# Designing a minibinder against a Streptomyces acyltransferase

Target acyltransferase: MPSTEAPLRLTVAALMHLTGERQADLAAGLGLNQTQISRKQAGTTAWSLSDVDRLSAHYGIPVGDLLVGVKGAPGVVSCCPRRRFFLERDHER

Starting minibinder: SLSRAERREELRREFRPEFREFLRFLLERLGPNRRRRERIERILNGGEMEEHMDRFVDLYMELQ

Computed backbone of the complex, before any changes:
């Protein structure tokens, strides 16, 4: 179970920005209300595993990509890339 | 130790080569929502790439 909540908040914020969605729009898409979205994005309430499933369905992005998409975020902490933002489609055959 | 402004600039340099690939990855994975796909394609092909990248860098710094 993913425990890194800050990376998910960043991913959701980026997706909302890129798709032109506001928190109310995301809430409607997830079957939640805007207050719930606001709390989750502020870090007051955690994104649950079921929320991640709803995000996956809403954006059409596999859960695995959502959870590890920002792990490879650019930064000084890693000179040995594990595949930048996403694992390099790390669907090993 | 790096100042906040120096960290931001360092992140921008690191993000720039990765950000375009990130958007292409999203485009491949997004479902059949035409409006979303067209928006991302405009970002990839338009002059707004730096603005969107800077927004993402700022969000990253806020969430650390």
């Amino acid at each position: 179970m993913p425990s890194t909540e800050a990376p998910l908040r960043l991913t959701v914020a980026a997706l909302m920005h890129l798709t032109g969605e506001r928190q109310a729009d995301l809430a409607a898409g997830l079957g939640l209300n805007q207050t719930q979205i606001s709390r989750k994005q502020a870090g007051t309430t955690a994104w649950s595993l079921s929320d991640v499933d709803r995000l996956s369905a809403h954006y059409g992005i596999p859960v695995g990509d959502l959870l590890v998409g920002v792990k490879g975020a650019p930064g000084v902490v890693s000179c040995c890339p594990r595949r930048r933002f996403f694992l390099e489609r790390d669907h090993e055959r | 130790s790096l100042s906040r402004a120096e960290r931001r600039e360092e992140l921008r340099r690191e993000f720039r080569p990765e950000f375009r690939e990130f958007l292409r990855f999203l485009l491949e994975r997004l479902g059949p929502n035409r409006r979303r796909r067209e928006r991302i394609e405009r970002i990839l092909n338009g002059g707004e790439m730096e603005e969107h990248m800077d927004r993402f860098v700022d969000l990253y710094m806020e969430l650390q």

All structures and effects on binding described here are computed by a model, and none is measured.

## 1. What does Arg29Ala + Arg55Thr do?

These arginines lie in helices 1 and 3 of the starting binder, our reference, which has no reliable placement on the target and so no contacts to assign. The pair is computed to be neutral and is not kept. In the variant, Ala29 only grazes target Tyr59 and Gly60, while Thr55 rests against target His17, without any predicted gain.

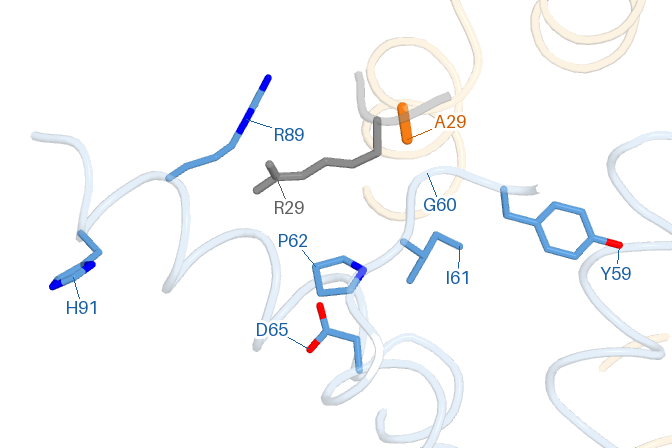
Arg29Ala, with the old side chain in gray, the new one in orange, and target residues including Tyr59, Gly60 and Asp65 in blue. These views use one predicted model apiece and draw its polar contacts as dashes; the discussion ignores those that don't recur across predictions.

## 2. How does Glu10Asp + Phe15Ile fare?

Both mutations fall in binder helix 1, shortening an acid and trading an aromatic ring for a branched side chain. The computed result is about level with the reference, which stays. The binder's placement remains uncertain, so no contact can be read.

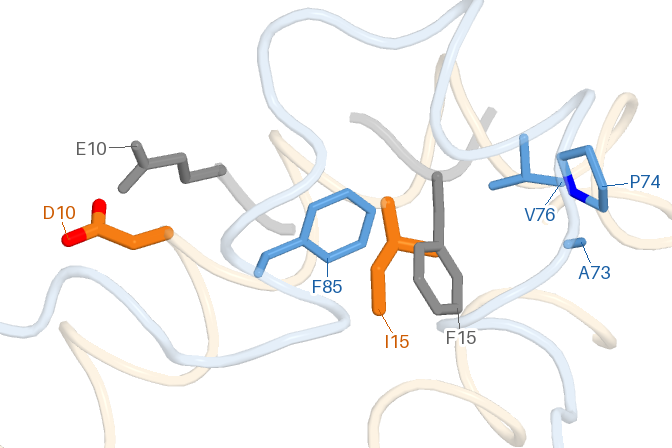
Glu10Asp + Phe15Ile, shown with target Ala73, Pro74, Val76 and Phe85.

## 3. What happens with Phe19Leu + Arg36Leu + Phe56Arg?

This trial alters each binder helix in turn, removing two rings and moving a positive charge from helix 2 to helix 3. It is computed to be unfavorable and is dropped. Losing two large hydrophobic groups might disturb the binder's own packing, but there are no dependable contacts to explain the result.

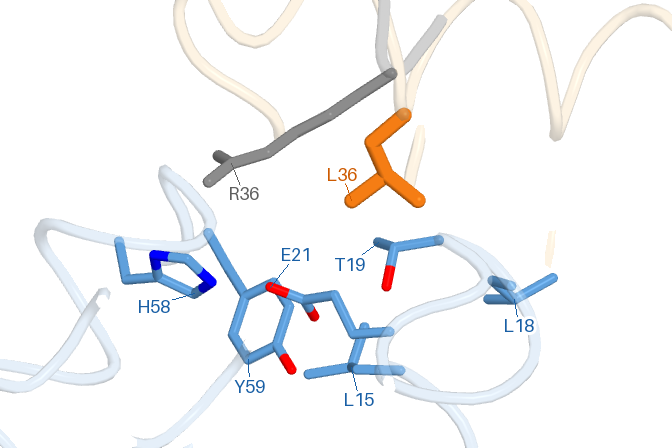
Arg36Leu, shown with target Leu18, Thr19, Glu21, His58 and Tyr59.

## 4. What is the effect of Glu10Asp + Leu11His + Phe19Tyr?

Binder helix 1 receives a shorter acid, a polar ring in place of leucine, and an extra hydroxyl. The set is computed to be neutral, leaving the reference in place. None of the new residues touches the target consistently, which may be why so little changes.

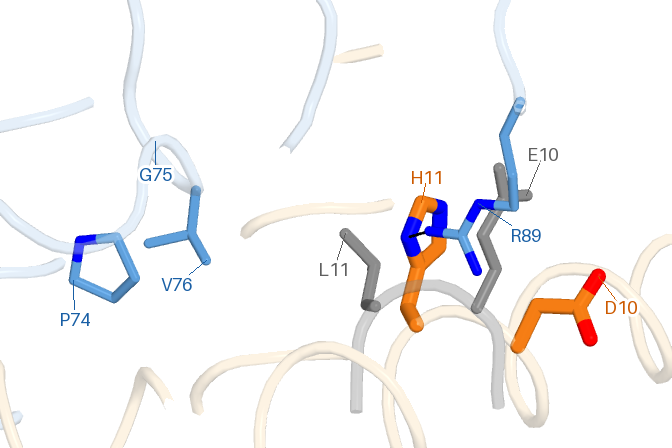
Glu10Asp + Leu11His, shown with target Pro74, Gly75, Val76 and Arg89.

## 5. How does Leu23Phe + Arg29Ala + Leu30Ile compare?

Here binder helix 1 gains a ring and loses a charge, and a leucine in the following loop becomes its isomer. Computed to be unfavorable, the combination is set aside. The variant has no settled position on the target, so the cause is unclear.

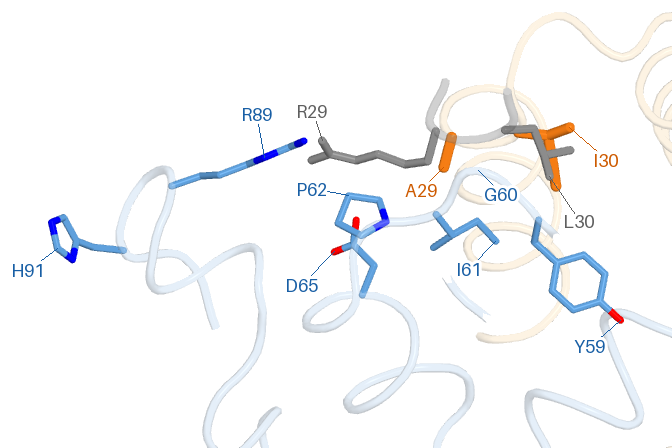
Arg29Ala + Leu30Ile, shown with target Tyr59, Gly60, Ile61, Pro62 and Asp65.

## 6. What comes of Leu30Trp + Arg36Met?

A bulky indole enters the binder's loop, and an uncharged chain replaces an arginine in helix 2. The prediction is essentially unchanged, and neither mutation is kept. Adding hydrophobic surface in this way still leaves the binder's position unresolved.

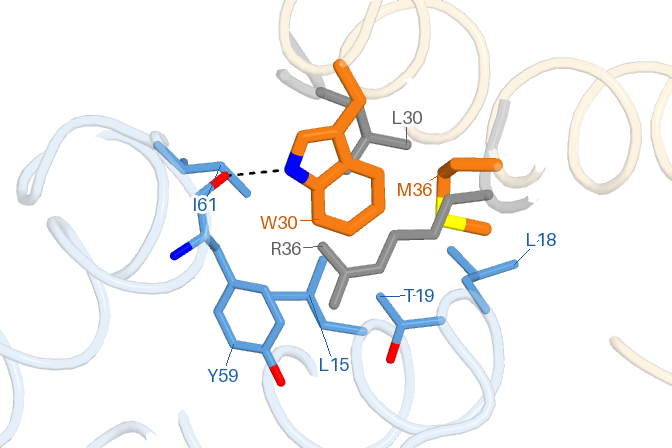
Leu30Trp + Arg36Met, with the old binder laid onto the new pose, shown with target Leu15, Leu18, Thr19, Tyr59 and Ile61.

## 7. What does Phe15Ser + Arg36Phe + Leu59Ser do?

Serines replace hydrophobic residues in binder helices 1 and 3, and helix 2 exchanges a charge for a ring. Together they are computed to be neutral, so the reference stands. Phe36 lies against target Thr19 and Glu21, while neither serine holds a contact. A gain and a loss could be cancelling, though this trial cannot separate them.

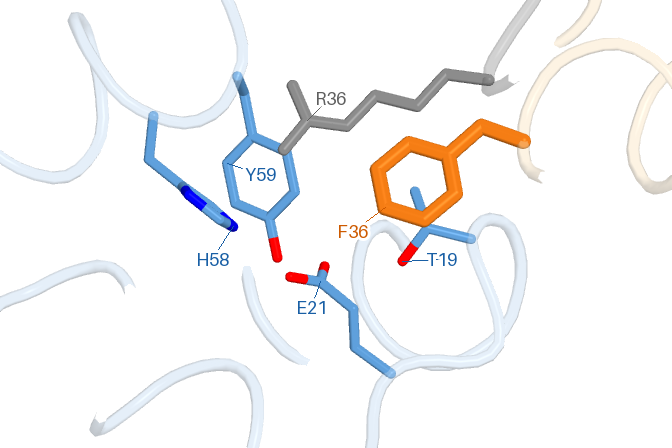
Arg36Phe, shown with target Thr19, Glu21, His58 and Tyr59.

## 8. How does Phe22Ala + Ile43Leu fare?

One mutation cuts a ring in binder helix 1 down to a methyl group, and the other shifts a branch point in helix 2. The pair is computed to be unfavorable and is discarded. The lost aromatic bulk is a plausible cause, but the modelled complex is too uncertain to confirm it.

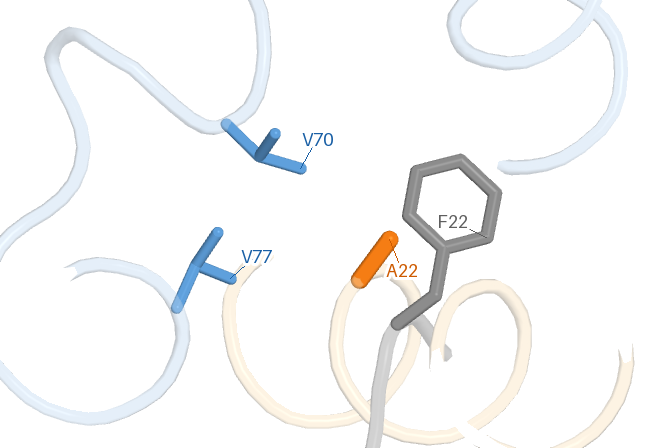
Phe22Ala, with the old binder laid onto the new pose, shown with target Val70 and Val77.

## 9. What happens with Glu18Pro + Ile40Val + Leu63Tyr?

Proline enters binder helix 1, a side chain shrinks in helix 2, and tyrosine appears near the end of helix 3. The computed effect is neutral, and the reference is unchanged. Proline usually strains a helix, but with neither design reliably docked, there may be little interface to lose.

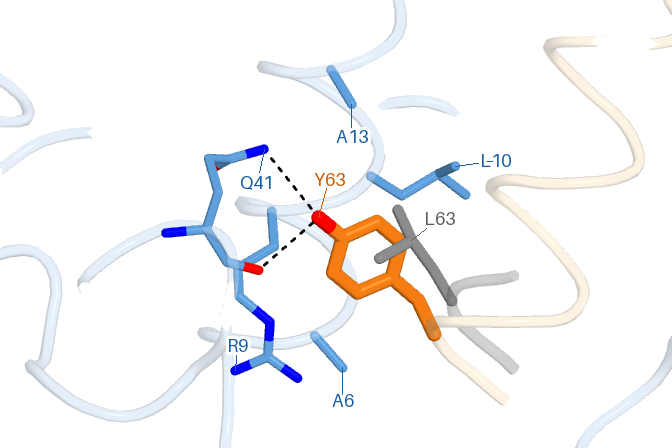
Leu63Tyr, shown with target Arg9, Leu10, Ala13 and Gln41.

## 10. What is the effect of Phe15Tyr + Phe22Leu + Arg29Ala?

All three sit in binder helix 1, where they add a hydroxyl, remove a ring and remove a charge. The variant is computed to be on a par with the reference and is not adopted. It too lacks a trustworthy placement, so it says little about these positions.

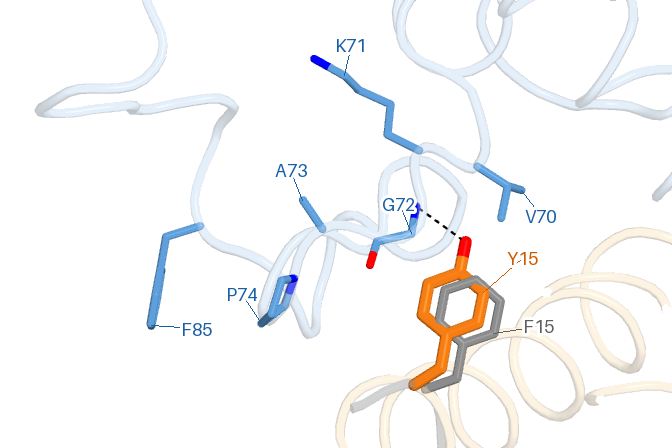
Phe15Tyr, shown with target Val70, Lys71, Gly72, Ala73 and Pro74.

## 11. How does Phe56Tyr + Leu59Ile compare?

These residues are about a turn apart on binder helix 3, with no assignable contacts in the reference. The pair is computed to be strongly favorable, and this variant becomes the reference.

The binder now has a defined position. Tyr56 nestles against target Leu10, Ala14 and Pro74 and hydrogen bonds to the backbone of Pro74. Ile59 meets target Leu10 and Ala13. Tyrosine probably suits the site because its ring covers nonpolar surface while its hydroxyl can anchor it to the target loop, and isoleucine may fit well over the small alanine. Neither mutation is tested alone, so the credit belongs to the pair.

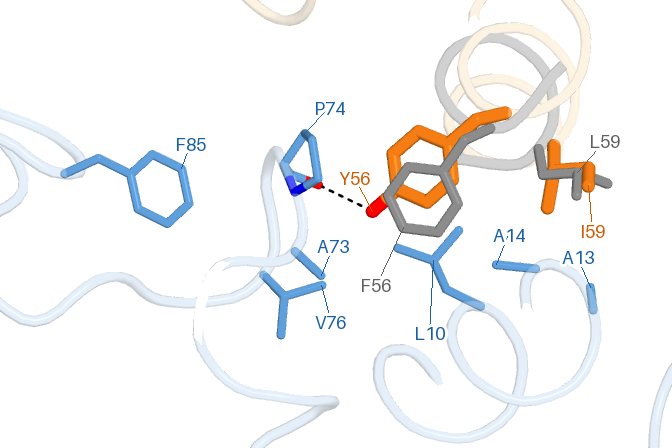
Phe56Tyr + Leu59Ile, shown with target Leu10, Ala13, Ala14 and Pro74.

## 12. What comes of Phe15Tyr + Leu63Phe?

In the reference, binder Phe15 in helix 1 covers target Pro74 and Gly75, and Leu63 in helix 3 leans on target Arg9 and Leu10. The change is computed to be unfavorable and is not kept.

Phe63 additionally reaches target Ala13, but Tyr15 retains only Pro74. Elsewhere, binder Tyr56 loses target Leu10, and binder Tyr60 loses target Gly75. The larger side chains may nudge their neighbors out of place, costing more than the added contact provides.

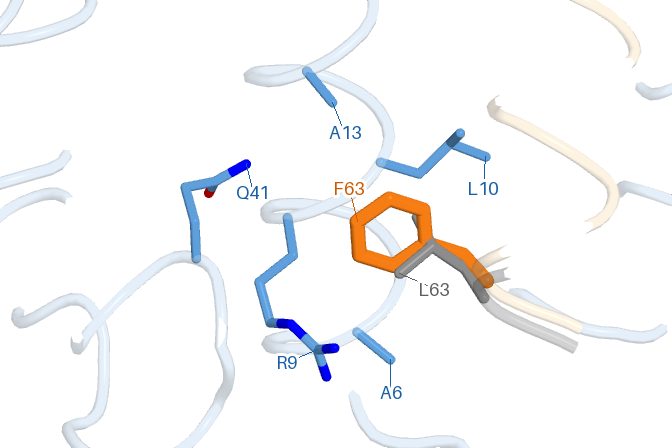
Leu63Phe, shown with target Arg9, Leu10, Ala13 and Gln41.

## 13. What does Phe15Val + Ile59Trp do?

Binder Phe15 touches Pro74 and Gly75 in the target loop, while Ile59 touches Leu10 and Ala13 on a target helix. Their replacement is computed to be unfavorable, so the reference stays.

Val15 has no lasting contact, Trp59 keeps the same partners, and the binder shifts. Its Phe19 and Leu26 gain target Leu18, and its Phe25 gains target Ile61. Meanwhile Phe19 leaves target Pro74, and binder Phe22 leaves target Gly72 and Ala73. Less bulk at one site and more at the other may tip helix 1 away from the target loop.

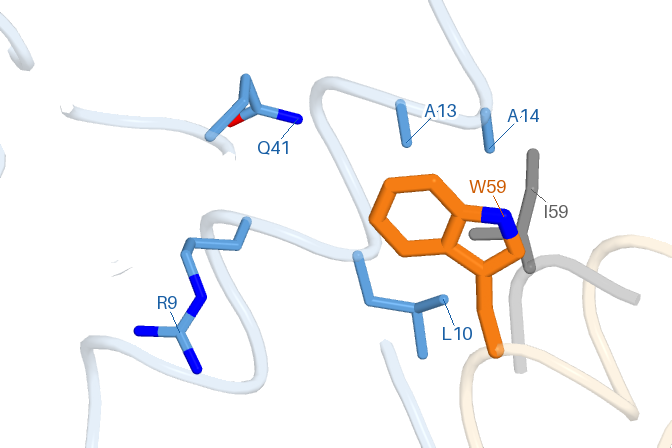
Ile59Trp, shown with target Arg9, Leu10, Ala13 and Ala14.

## 14. How does Glu18Leu + Ile43Glu fare?

Binder Glu18 in helix 1 rests on target Pro74, and Ile43 in helix 2 on target Leu18. Computed to be strongly unfavorable, the pair is dropped.

The binder can no longer be placed reliably. Putting a carboxylate against the target's leucine is a likely cause, since burying an unpaired charge is costly, although Glu18Leu may also contribute.

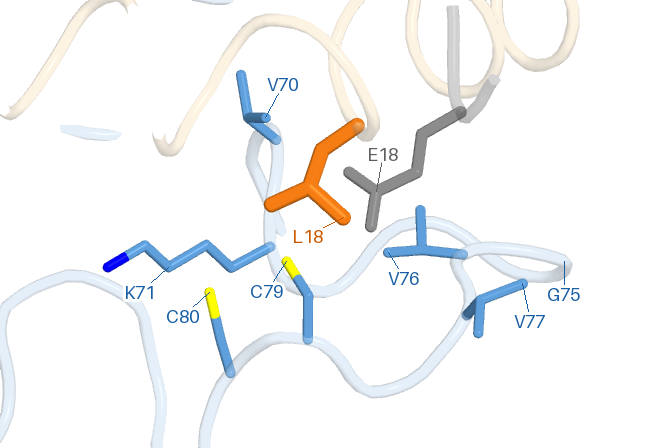
Glu18Leu, shown with target Val70, Lys71, Gly75 and Val76.

## 15. What happens with Phe15Ile + Arg36Tyr + His52Asn?

Binder Phe15 lies on target Pro74 and Gly75. Arg36 in helix 2 contacts target Thr19, His58 and Tyr59, forms a salt bridge with Glu21, and hydrogen bonds to both the backbone and side chain of His58. Binder His52 in helix 3 touches and hydrogen bonds to target His17. The trio is computed to be unfavorable and is not carried forward.

Ile15 loses steady contact, Tyr36 keeps only packing against Thr19 and Tyr59, and Asn52 keeps only the hydrogen bond. The binder also moves, parting its Phe19 from target Pro74 and its Phe22 from target Leu18 and Gly72. Losing arginine's charge and polar network probably matters, but all three sites give something up.

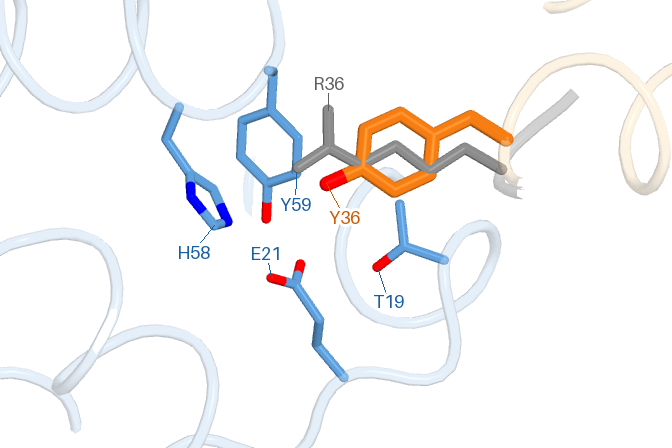
Arg36Tyr, shown with target Thr19, Glu21, His58 and Tyr59.

## 16. What is the effect of Glu18Leu + Leu26Pro + Ile59Val?

In binder helix 1, Glu18 meets target Pro74 and Leu26 meets target Leu15. In helix 3, Ile59 covers target Leu10 and Ala13. The reference stands, as these mutations are computed to be strongly unfavorable.

No dependable complex remains. Proline lacks the backbone hydrogen that a helix needs and may distort helix 1, while valine offers less packing surface. Glu18Leu also appears in trial 14, so it cannot be ruled out.

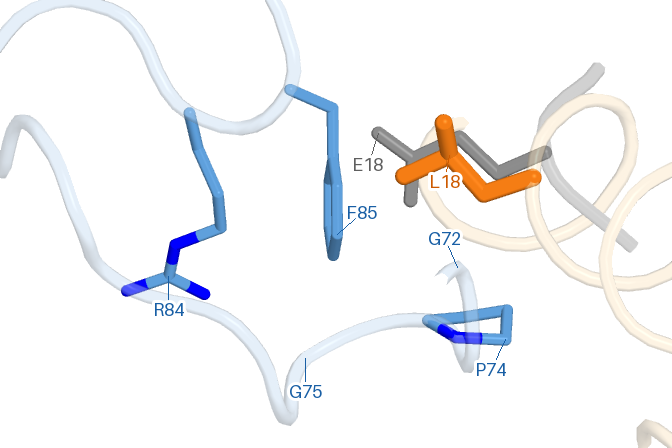
Glu18Leu, with the variant laid onto the earlier design's pose, shown with target Gly72, Pro74 and Gly75.

## 17. How does Phe25Trp + Ile59Gly compare?

Binder Phe25 in helix 1 sits against target Asp65, Val70 and Lys71, and Ile59 against target Leu10 and Ala13. This pair is computed to be strongly unfavorable and is set aside.

The binder's position becomes uncertain. Glycine removes the side chain at 59 and tends to loosen helices, which could explain the loss, though crowding by tryptophan is also possible.

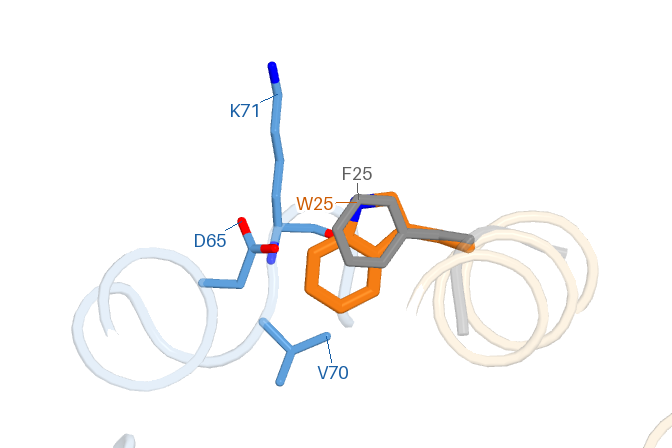
Phe25Trp, with the variant laid onto the earlier design's pose, shown with target Asp65, Val70 and Lys71.

## 18. What comes of Phe25Leu + His52Ser + Leu63Tyr?

Binder Phe25 touches target Asp65, Val70 and Lys71. In helix 3, His52 contacts and hydrogen bonds to target His17, and Leu63 lies on target Arg9 and Leu10. The combination is computed to be strongly favorable and becomes the reference.

Leu25 touches only Lys71. Ser52 hydrogen bonds to His17 through both its backbone and its side chain. Tyr63 keeps leucine's partners, adds target Ala13, and hydrogen bonds to target Gln41. Binder Ile59 now reaches His17, and binder Tyr60 hydrogen bonds to the backbone of target Gly75. In exchange, binder Phe19 leaves target Pro74, and binder Arg39 loses its hydrogen bonds to the backbone of target His17 and Leu18.

The bond to Gln41 may help, since the phenylalanine in trial 12 cannot make it. Yet Leu63Tyr is also part of the neutral trial 9, so any benefit seems to depend on the rest of the binder, and no single mutation can be credited.

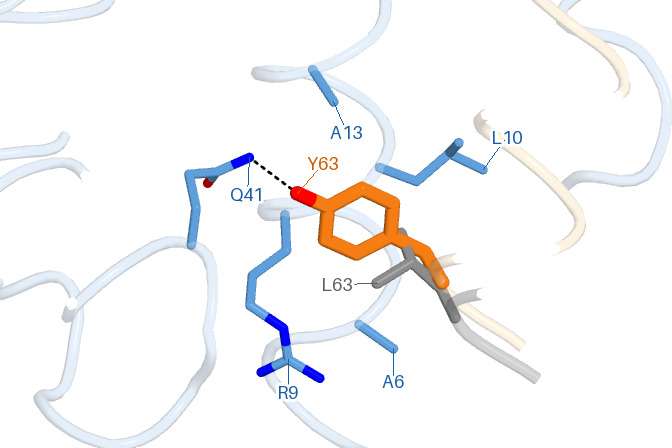
Leu63Tyr, shown with target Arg9, Leu10, Ala13 and Gln41.

## Which design comes out best?

The variant from trial 18 is predicted to be the best, far ahead of the start and with a confidently modelled interface. It carries Phe25Leu + His52Ser + Phe56Tyr + Leu59Ile + Leu63Tyr.

Final minibinder: SLSRAERREELRREFRPEFREFLRLLLERLGPNRRRRERIERILNGGEMEESMDRYVDIYMEYQ

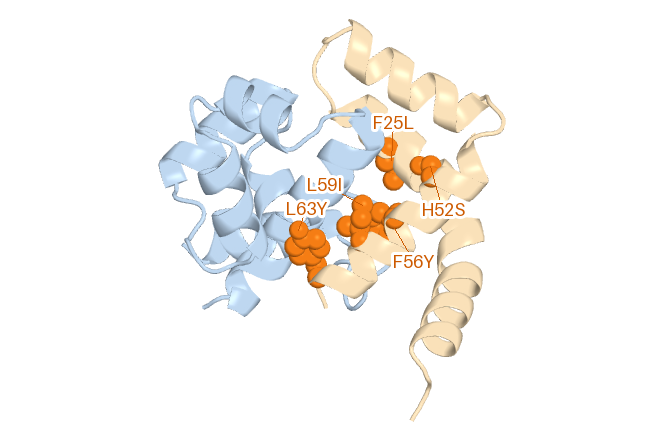
The whole final complex, with the target in pale blue, the binder in pale orange, and side chains that differ from the start as orange spheres.

## What does this target want from a binder?

On binder helix 3, the predictions favor nonpolar packing combined with hydrogen bonds. Tyrosines at 56, 60 and 63 together cover target Leu10, Ala13, Ala14, Pro74 and Gly75 while bonding to the loop backbone and Gln41. A medium-sized isoleucine suits binder position 59, and a small polar serine at 52 engages target His17.

On helix 1, the favored design has phenylalanines at 15 and 22 against the target loop around Pro74, leucines at 23 and 26 against target Leu18, and leucine at 25 against target Lys71. Binder Arg29 and, in helix 2, Arg36 pair with target Asp65 and Glu21 respectively. Some of these preferences rest on modelled contacts alone.

Because mutations always come in groups, the warnings are inferences. The predictions argue against a charge at binder position 43 facing target Leu18, proline at 26, and glycine, valine or tryptophan at 59. They also favor leaving the binder's Phe15, Glu18 and Arg36 in place.